Q: The target is an XRE family transcriptional regulator from Betaproteobacteria, with this sequence: MHNIIFGRTLRNLRLQRKLSQEKLAFEAELDRTCISLLELGYRSPKLDTLVALSRGLNMSASEFFLAIATGIESTLSKYQK

The starting antibody Fv, numbered sequentially along each chain, is: VH: DVQLKQSGPGLVQPSQSLSITCTVSGFSLTTSGIHWVRQSPGKGLEWLGVIWSDGDTDYNAAFISRLTISKDNSKSQVFFKMNSLQANDTGIYYCGRDGGSRYQGYWGQGTSVTVSS VL: DIQMTQTTSSLSASLGDRVTISCRASQDIEDNLNWYQQKPDGTVKLLIYYTDKLQSGVPSRFSGSGSGTDYSLTISNLEQEDIATYFCQQDYTLPFTFGGGTKLEIK

The predicted pose of the binder on its target:
């Protein structure tokens, strides 16, 4: 569940910045095939991966982490009463 | 120049383990993932798994119970170990660099593996 | 699993020809489609990644196109060194999967 929510958040942020998955991987200095798997929730990102992604998205780490946290809280509250 | 050189046995007895070492040069394992693929007459090309630049692995679910991929970044080596080989595991096994705008996607020369009964 | 289909298993063409090799995915793979070349000696290299991006060192006579489920590799001005088998591969979802290959020969 959390990896799927993270992946959706990552995809939304990437698309807002008009980046292809390939361009994001290049800017973040990550394996290009990792972006697709992260966005689909197949992989749990490591902290170093999160920091690299924030640089690739041109966001501070705190902005990126807040977006992730917001996505998780928003999604979980939607399924709670 | 980017090279991936593979070593390991060519003939394996049934139910034994296959070990292949992929030694890379011209790039760092900390910047590129390494995929493993085999080619067989009956099934063509099959993706087996990957070890990513950060050390995480992903496996084809059909092989996850008997396949382990690991690496030693300081030695520029990736290790492939598959257990419990059967005749239908006969084929050519390749390691390959994850390619893209930053990196060339070259494969090793291949390791021909025959599982005899 | 996503099945990748190359309906043409072998193809004969003349030097200088323009050749198109087709690949179909069993579902939308969002441009996560690569093309590999396997020479007769077994040497394999990536030609095209992410549908239409040319790998460094690959001649510009190679190009890729497509979207959704339908993709193609085009080789213009065919040369002797292009004798090979060409595989499409999706890296959208696990397991990554390959097409059956298209063997290209020069007549």
């Amino acid at each position: 569940m959390h990896n799927i929510i993270f992946g959706r958040t990552l995809r939304n942020l990437r698309l807002q910045r008009k980046l292809s998955q390939e361009k994001l991987a290049f800017e973040a200095e990550l394996d290009r095939t990792c972006i697709s798997l992260l966005e689909l929730g197949y992989r749990s990102p490591k902290l170093d991966t999160l920091v690299a992604l924030s640089r690739g998205l041109n966001m501070s780490a705190s902005e990126f982490f807040l977006a992730i946290a917001t996505g998780i809280e928003s999604t979980l509250s939607k399924y709670q009463k | 120049d980017v090279q991936l050189k593979q070593s390991g046995p060519g003939l394996v007895q049934p139910s034994q383990s296959l070990s292949i070492t992929c030694t890379v040069s011209g790039f760092s394992l900390t910047t590129s993932g390494i995929h493993w693929v085999r080619q067989s007459p009956g099934k063509g090309l099959e993706w087996l798994g990957v070890i990513w630049s950060d050390g995480d692995t992903d496996y084809n679910a059909a092989f996850i119970s008997r396949l382990t991929i690991s690496k030693d970044n300081s030695k520029s080596q990736v290790f492939f170990k598959m257990n419990s080989l059967q005749a239908n595991d006969t084929g050519i096994y390749y390691c390959g660099r994850d390619g893209g705008s930053r990196y060339q996607g070259y494969w090793g020369q291949g390791t021909s593996v025959t599982v005899s009964s | 699993d996503i099945q990748m289909t190359q309906t043409t298993s072998s193809l004969s063409a003349s030097l200088g020809d323009r050749v198109t090799i087709s690949c179909r995915a069993s579902q939308d793979i969002e441009d996560n489609l690569n093309w590999y070349q396997q020479k007769p000696d077994g040497t394999v290299k990536l030609l095209i990644y992410y549908t239409d991006k040319l790998q460094s060192g690959v001649p510009s006579r190679f190009s890729g196109s497509g979207s959704g489920t339908d993709y193609s590799l085009t080789i213009s001005n065919l040369e002797q060194e292009d004798i090979a088998t060409y595989f499409c591969q999706q890296d959208y979802t696990l397991p990554f999967t390959f097409g059956g290959g298209t063997k290209l020969e020069i007549k």

A: All structures here are computed, and every statement about binding comes from a prediction of the interface, not a measurement.

Q: What does heavy-chain D98E + light-chain T93D do?

A: This variant is predicted to bind more tightly and becomes the template. In CDR-H3, heavy-chain D98 hydrogen-bonds to target T33. The longer glutamate keeps that bond, reaches the backbone of target R32 and T33, and packs against D31 and T33, though it still lies near the like charge of D31. In CDR-L3, light-chain D93 preserves the threonine's hydrogen bond and packing with target Y42 and adds contact with L40. Nearby, heavy-chain R102 gains a salt bridge to target D31, while heavy-chain S53 loses a hydrogen bond to it. The glutamate's reach plausibly helps, but the effects of the two mutations cannot be separated.

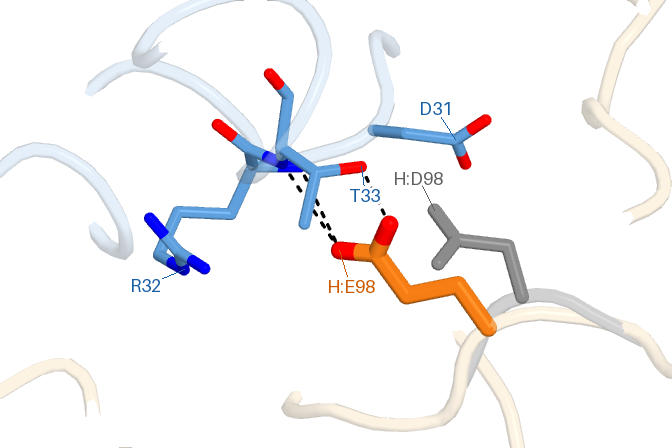
Heavy-chain D98E beside target D31, R32 and T33, with the old side chain in gray, the new one in orange and target residues in blue. Here and below, any dashes link polar atoms that lie close in one sampled model; the description keeps to bonds found in a majority of the models.

Q: What about heavy-chain R102Y + light-chain E30Y?

A: The pair is predicted to weaken binding greatly, so the template stays. Heavy-chain R102, in CDR-H3, lies against target F26, E29 and L30, hydrogen-bonds to the L30 backbone and pairs with D31. Tyrosine retains only the F26 contact. Light-chain E30, in CDR-L1, gives up its salt bridge to target R11, and its replacement finds no stable partner. Removing complementary charges at both sites is the likely cost.

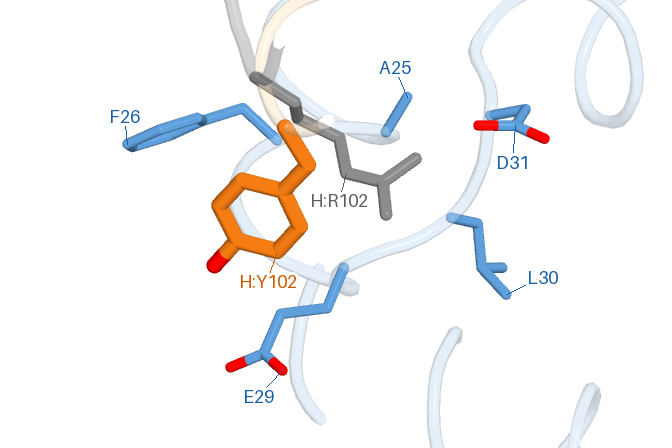
Heavy-chain R102Y with target F26, E29, L30 and D31.

Q: How does light-chain Y92A fare?

A: It is predicted to be deleterious and is not kept. This CDR-L3 residue hydrogen-bonds to target S36 through its backbone, and alanine does the same, so the contacts do not explain the result. A larger side chain may help support the loop, but that is conjecture.

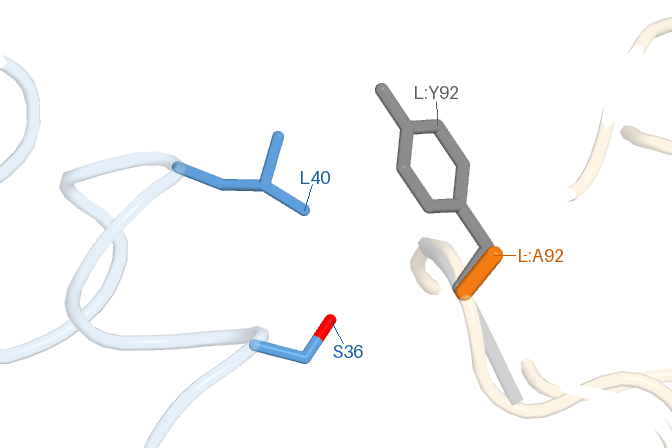
Light-chain Y92A with target S36 and L40.

Q: And light-chain N32E + D93F?

A: This variant is predicted to bind far more weakly and is discarded. In the template, light-chain N32 in CDR-L1 hydrogen-bonds to target R32, and light-chain D93 to target Y42. The variant has no reliably modelled binding arrangement, so its new contacts are unknown. Phenylalanine cannot reproduce the aspartate's hydrogen bond, but either mutation could be responsible.

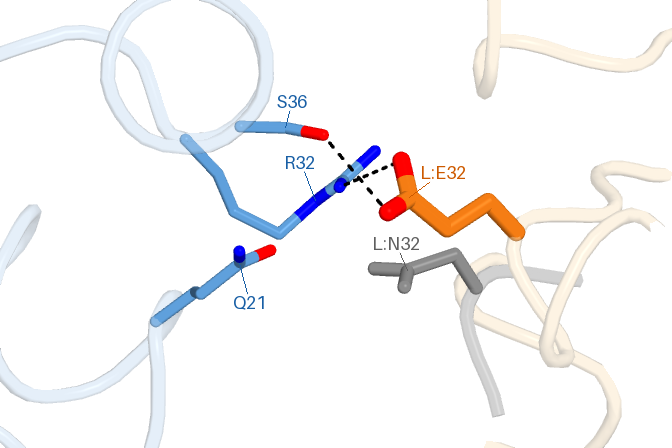
Light-chain N32E with target Q21, R32 and S36.

Q: What happens with heavy-chain D58A?

A: The mutation is predicted to be neutral, and the template is unchanged. The CDR-H2 aspartate rests against target L37 and R43, whereas alanine only grazes L37. Heavy-chain W52 and S53 gain hydrogen bonds to target T33 and D31 respectively, while heavy-chain D54 loses packing with target K46. These shifts may offset the smaller side chain, or the aspartate may contribute little.

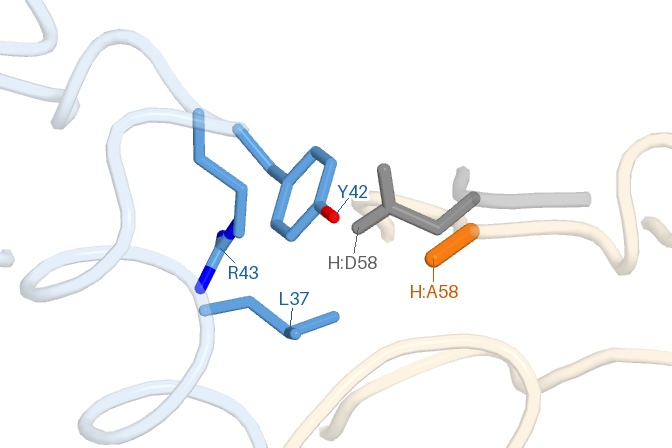
Heavy-chain D58A with target L37, Y42 and R43.

Q: What is the outcome for heavy-chain R102E + light-chain D91G?

A: Binding is predicted to weaken, and neither mutation is carried forward. Glutamate at heavy-chain 102 keeps only the contact with target F26 and brings a negative charge toward an acidic stretch. Light-chain D91, in CDR-L3, forms a salt bridge and a backbone hydrogen bond with target R32 and packs against T33. Glycine merely brushes T33 and S36. Heavy-chain S101 also loses a hydrogen bond to target E22. Lost charge pairing again seems likely to matter, though the share of each mutation is unknown.

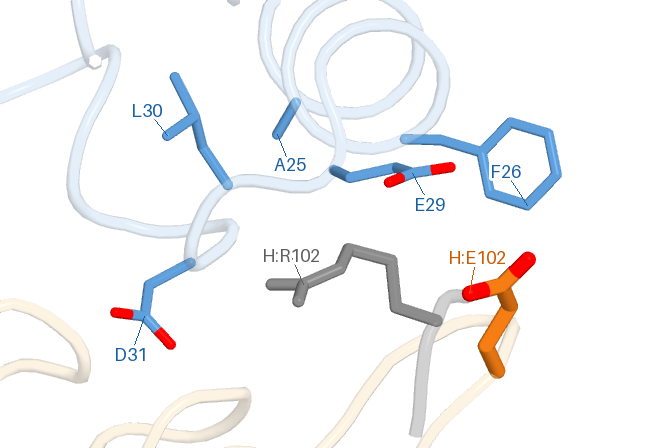
Heavy-chain R102E with target F26, E29, L30 and D31.

Q: What does light-chain D93L do?

A: It is predicted to be strongly deleterious, so aspartate stays. Leucine still touches target Y42, but loses the hydrogen bond to it and the contact with L40. Neighbouring light-chain L94 loses its Y42 packing, and heavy-chain R102 its salt bridge to target D31. Although target L40 and Y42 look like a hydrophobic patch, this single mutation suggests that the site needs a polar partner for the tyrosine.

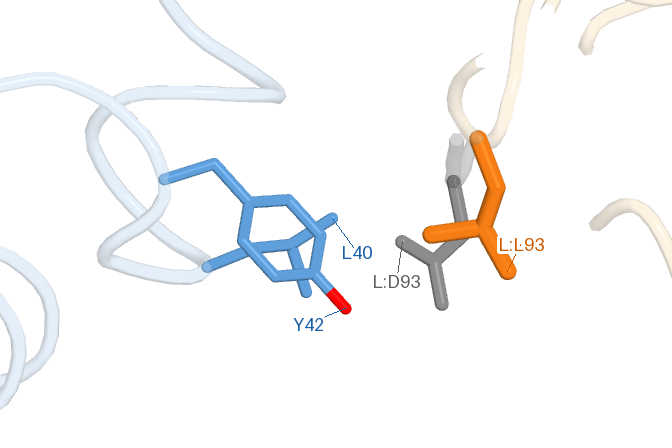
Light-chain D93L with target L40 and Y42.

Q: How about heavy-chain D56N + S101V?

A: The variant is predicted to bind more weakly and is set aside. Heavy-chain D56, in CDR-H2, forms salt bridges with target R43 and K46, while the uncharged asparagine hardly reaches R43. Heavy-chain D54 loses its own bridge to R43 as well. In CDR-H3, valine at heavy-chain 101 trades the serine's hydrogen bonds with target E22 for packing against F26. Both mutations remove polar interactions with charged residues, and either could account for the decline.

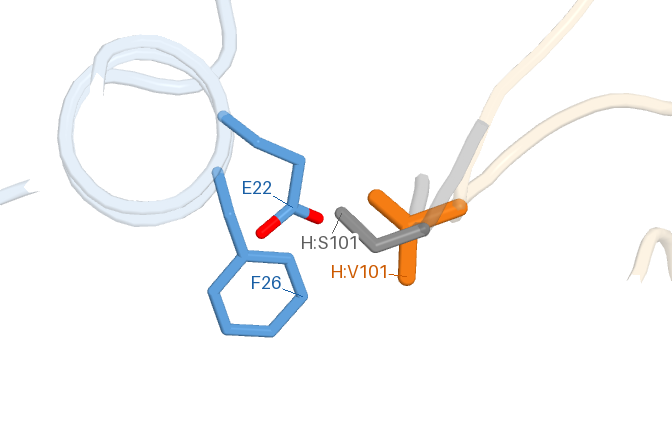
Heavy-chain S101V with target E22 and F26.

Q: What comes of heavy-chain S32R?

A: This mutation is predicted to strengthen binding and joins the template. The CDR-H1 serine makes only marginal contact with target D31. Arginine forms a salt bridge with it and hydrogen-bonds to the backbone of target L30. Heavy-chain R102 shifts away from target L30 and D31, pairing with E29 and bonding to the F26 backbone. Each acidic residue in this target loop now has its own arginine, which probably explains the gain.

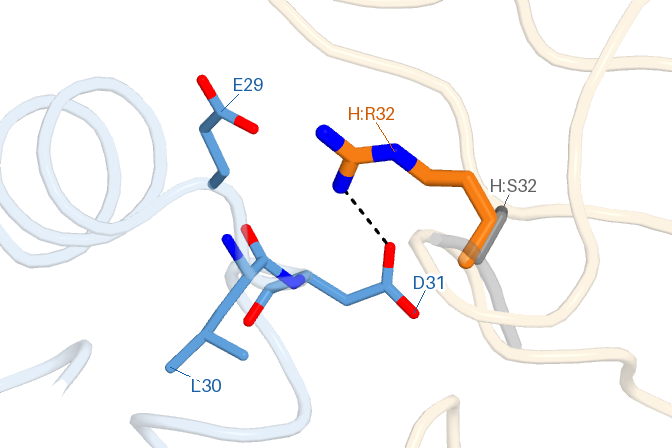
Heavy-chain S32R with target E29, L30 and D31.

Q: And light-chain D91E?

A: No real change in binding is predicted, and the template keeps aspartate. Glutamate maintains the salt bridge and backbone hydrogen bond with target R32, along with the packing against T33. The site appears to accept an acidic side chain of either length.

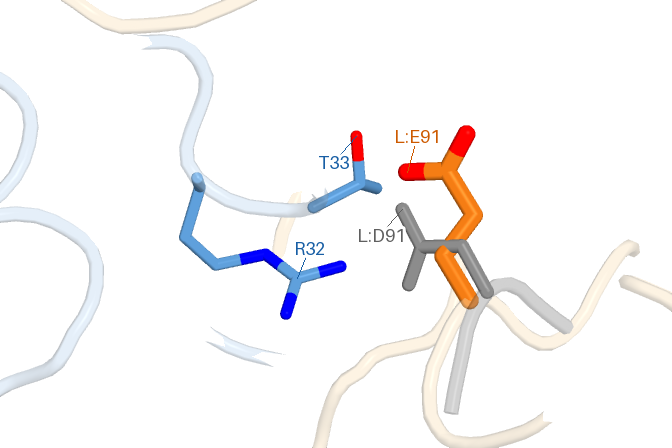
Light-chain D91E with target R32 and T33.

Q: What about heavy-chain D54Y?

A: It is predicted to be neutral and is not adopted. This CDR-H2 aspartate pairs with target R43, packs against K46 and hydrogen-bonds to T49. Tyrosine instead lies against target L30, D48 and T49, keeping a backbone hydrogen bond with K46. Heavy-chain D58 picks up a salt bridge to target R43, while heavy-chain R102 loses its bridge to target E29. The new packing and the substitute charge partner seem to balance the losses.

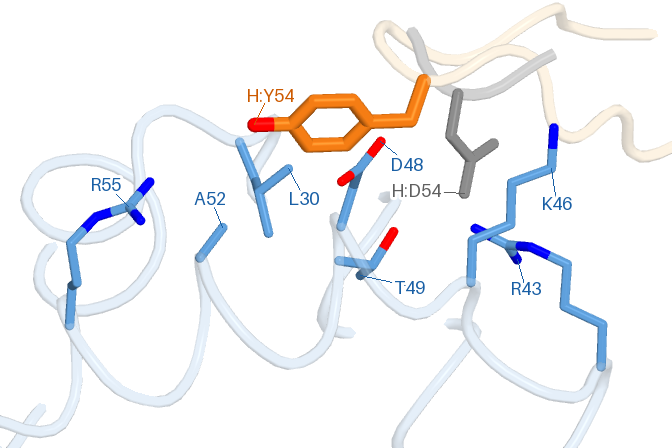
Heavy-chain D54Y with target L30, R43, K46, D48 and T49.

Q: How does heavy-chain D56E compare?

A: The variant is predicted to bind about as tightly as the template, which stays. Glutamate keeps the salt bridge to target K46 but only packs against R43, where aspartate pairs with both. Retaining a negative charge beside this basic loop may matter more than the exact pairing.

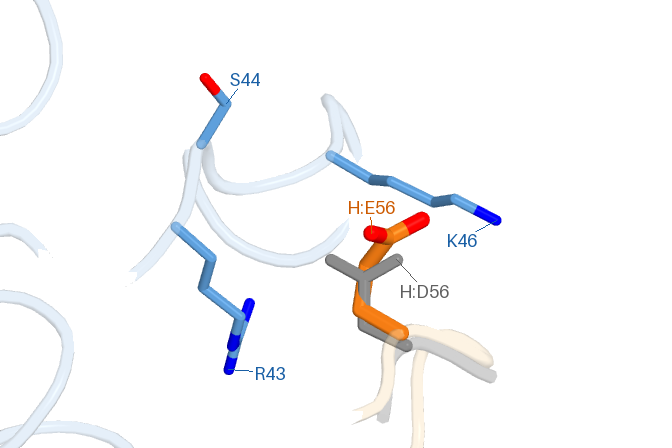
Heavy-chain D56E with target R43, S44 and K46.

Q: What does heavy-chain T31V + D54Y give?

A: Together they are predicted to be neutral, and neither is kept. At heavy-chain 31 in CDR-H1, threonine and valine alike only skim target E29. The tyrosine again exchanges the aspartate's polar interactions for packing against target L30, D48 and T49. Since D54Y alone is also neutral, the valine appears to add little.

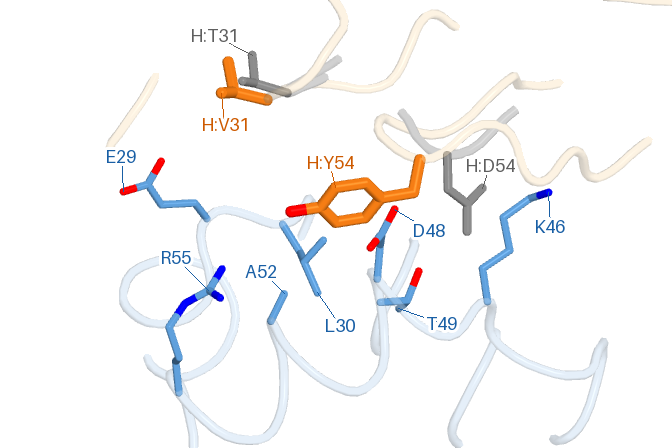
Heavy-chain D54Y and T31V with target E29, L30, K46, D48 and T49.

Q: What happens with heavy-chain W52F + light-chain Y92M?

A: The combination is predicted to be beneficial and becomes the template. In CDR-H2, phenylalanine retains the tryptophan's packing against target T33, C34, L37 and R43, giving up D31. Light-chain Y92 is by now only loosely in touch with target S36 and L40, and methionine restores the backbone hydrogen bond to S36. Heavy-chain D58 gains contact with target L37, while heavy-chain R32 loses its bond to the target L30 backbone. The smaller ring and flexible methionine may let the loops settle better, but neither is tested alone.

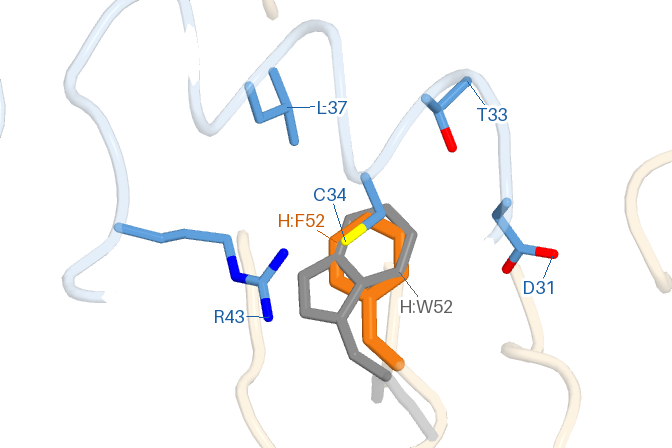
Heavy-chain W52F with target D31, T33, C34, L37 and R43.

Q: And heavy-chain E98Q + light-chain D93V?

A: Much weaker binding is predicted, and the template stands. The modelled placement is too uncertain to show new contacts. Glutamine removes the charge from a residue that hydrogen-bonds to target R32 and T33, and valine cannot supply the side-chain hydrogen bond to target Y42. The result with leucine makes light-chain 93 a suspect, but the glutamine's effect remains unknown.

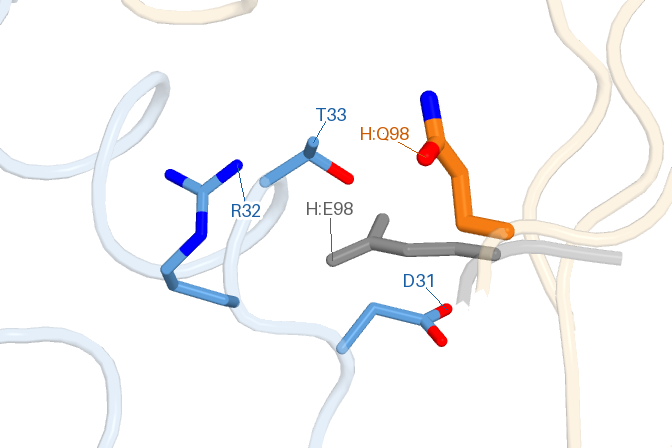
Heavy-chain E98Q with target D31, R32 and T33.

Q: Which design is best overall?

A: It carries heavy-chain S32R + W52F + D98E and light-chain Y92M + T93D. It is predicted to bind far more tightly than the starting Fv, with a confidently modelled interface. Its sequence is: VH: DVQLKQSGPGLVQPSQSLSITCTVSGFSLTTRGIHWVRQSPGKGLEWLGVIFSDGDTDYNAAFISRLTISKDNSKSQVFFKMNSLQANDTGIYYCGREGGSRYQGYWGQGTSVTVSS VL: DIQMTQTTSSLSASLGDRVTISCRASQDIEDNLNWYQQKPDGTVKLLIYYTDKLQSGVPSRFSGSGSGTDYSLTISNLEQEDIATYFCQQDMDLPFTFGGGTKLEIK

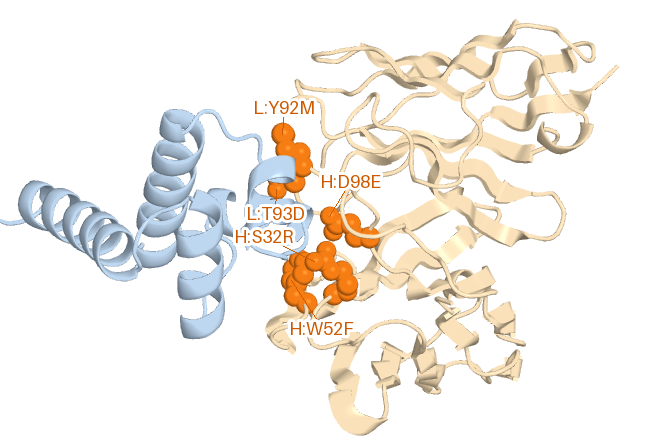
The final complex, with the target in pale blue, the binder in pale orange and side chains that differ from the start as orange spheres.

Q: What does this target want from a binder?

A: The predictions favor matched charges around a compact packing core. Arginines at heavy-chain 32 and 102 meet target D31 and E29. Acidic residues at light-chain 91 and heavy-chain 56 face target R32 and the R43/K46 loop, and either aspartate or glutamate serves. Light-chain E30 pairs with target R11. Heavy-chain F52, with light-chain L94 and F96, covers the helix around target T33 and L37.

The favored design also places hydrogen-bonding side chains at heavy-chain E98 for target T33, heavy-chain S101 for target E22, and light-chain D93 for target Y42. Heavy-chain 31, 54 and 58 tolerate the substitutions tried.

The predictions disfavor a hydrophobic residue at light-chain 93 and alanine at light-chain 92. They also argue against removing the salt bridges of heavy-chain 56 and 102 or light-chain 30 and 91, although that evidence comes only from paired mutations.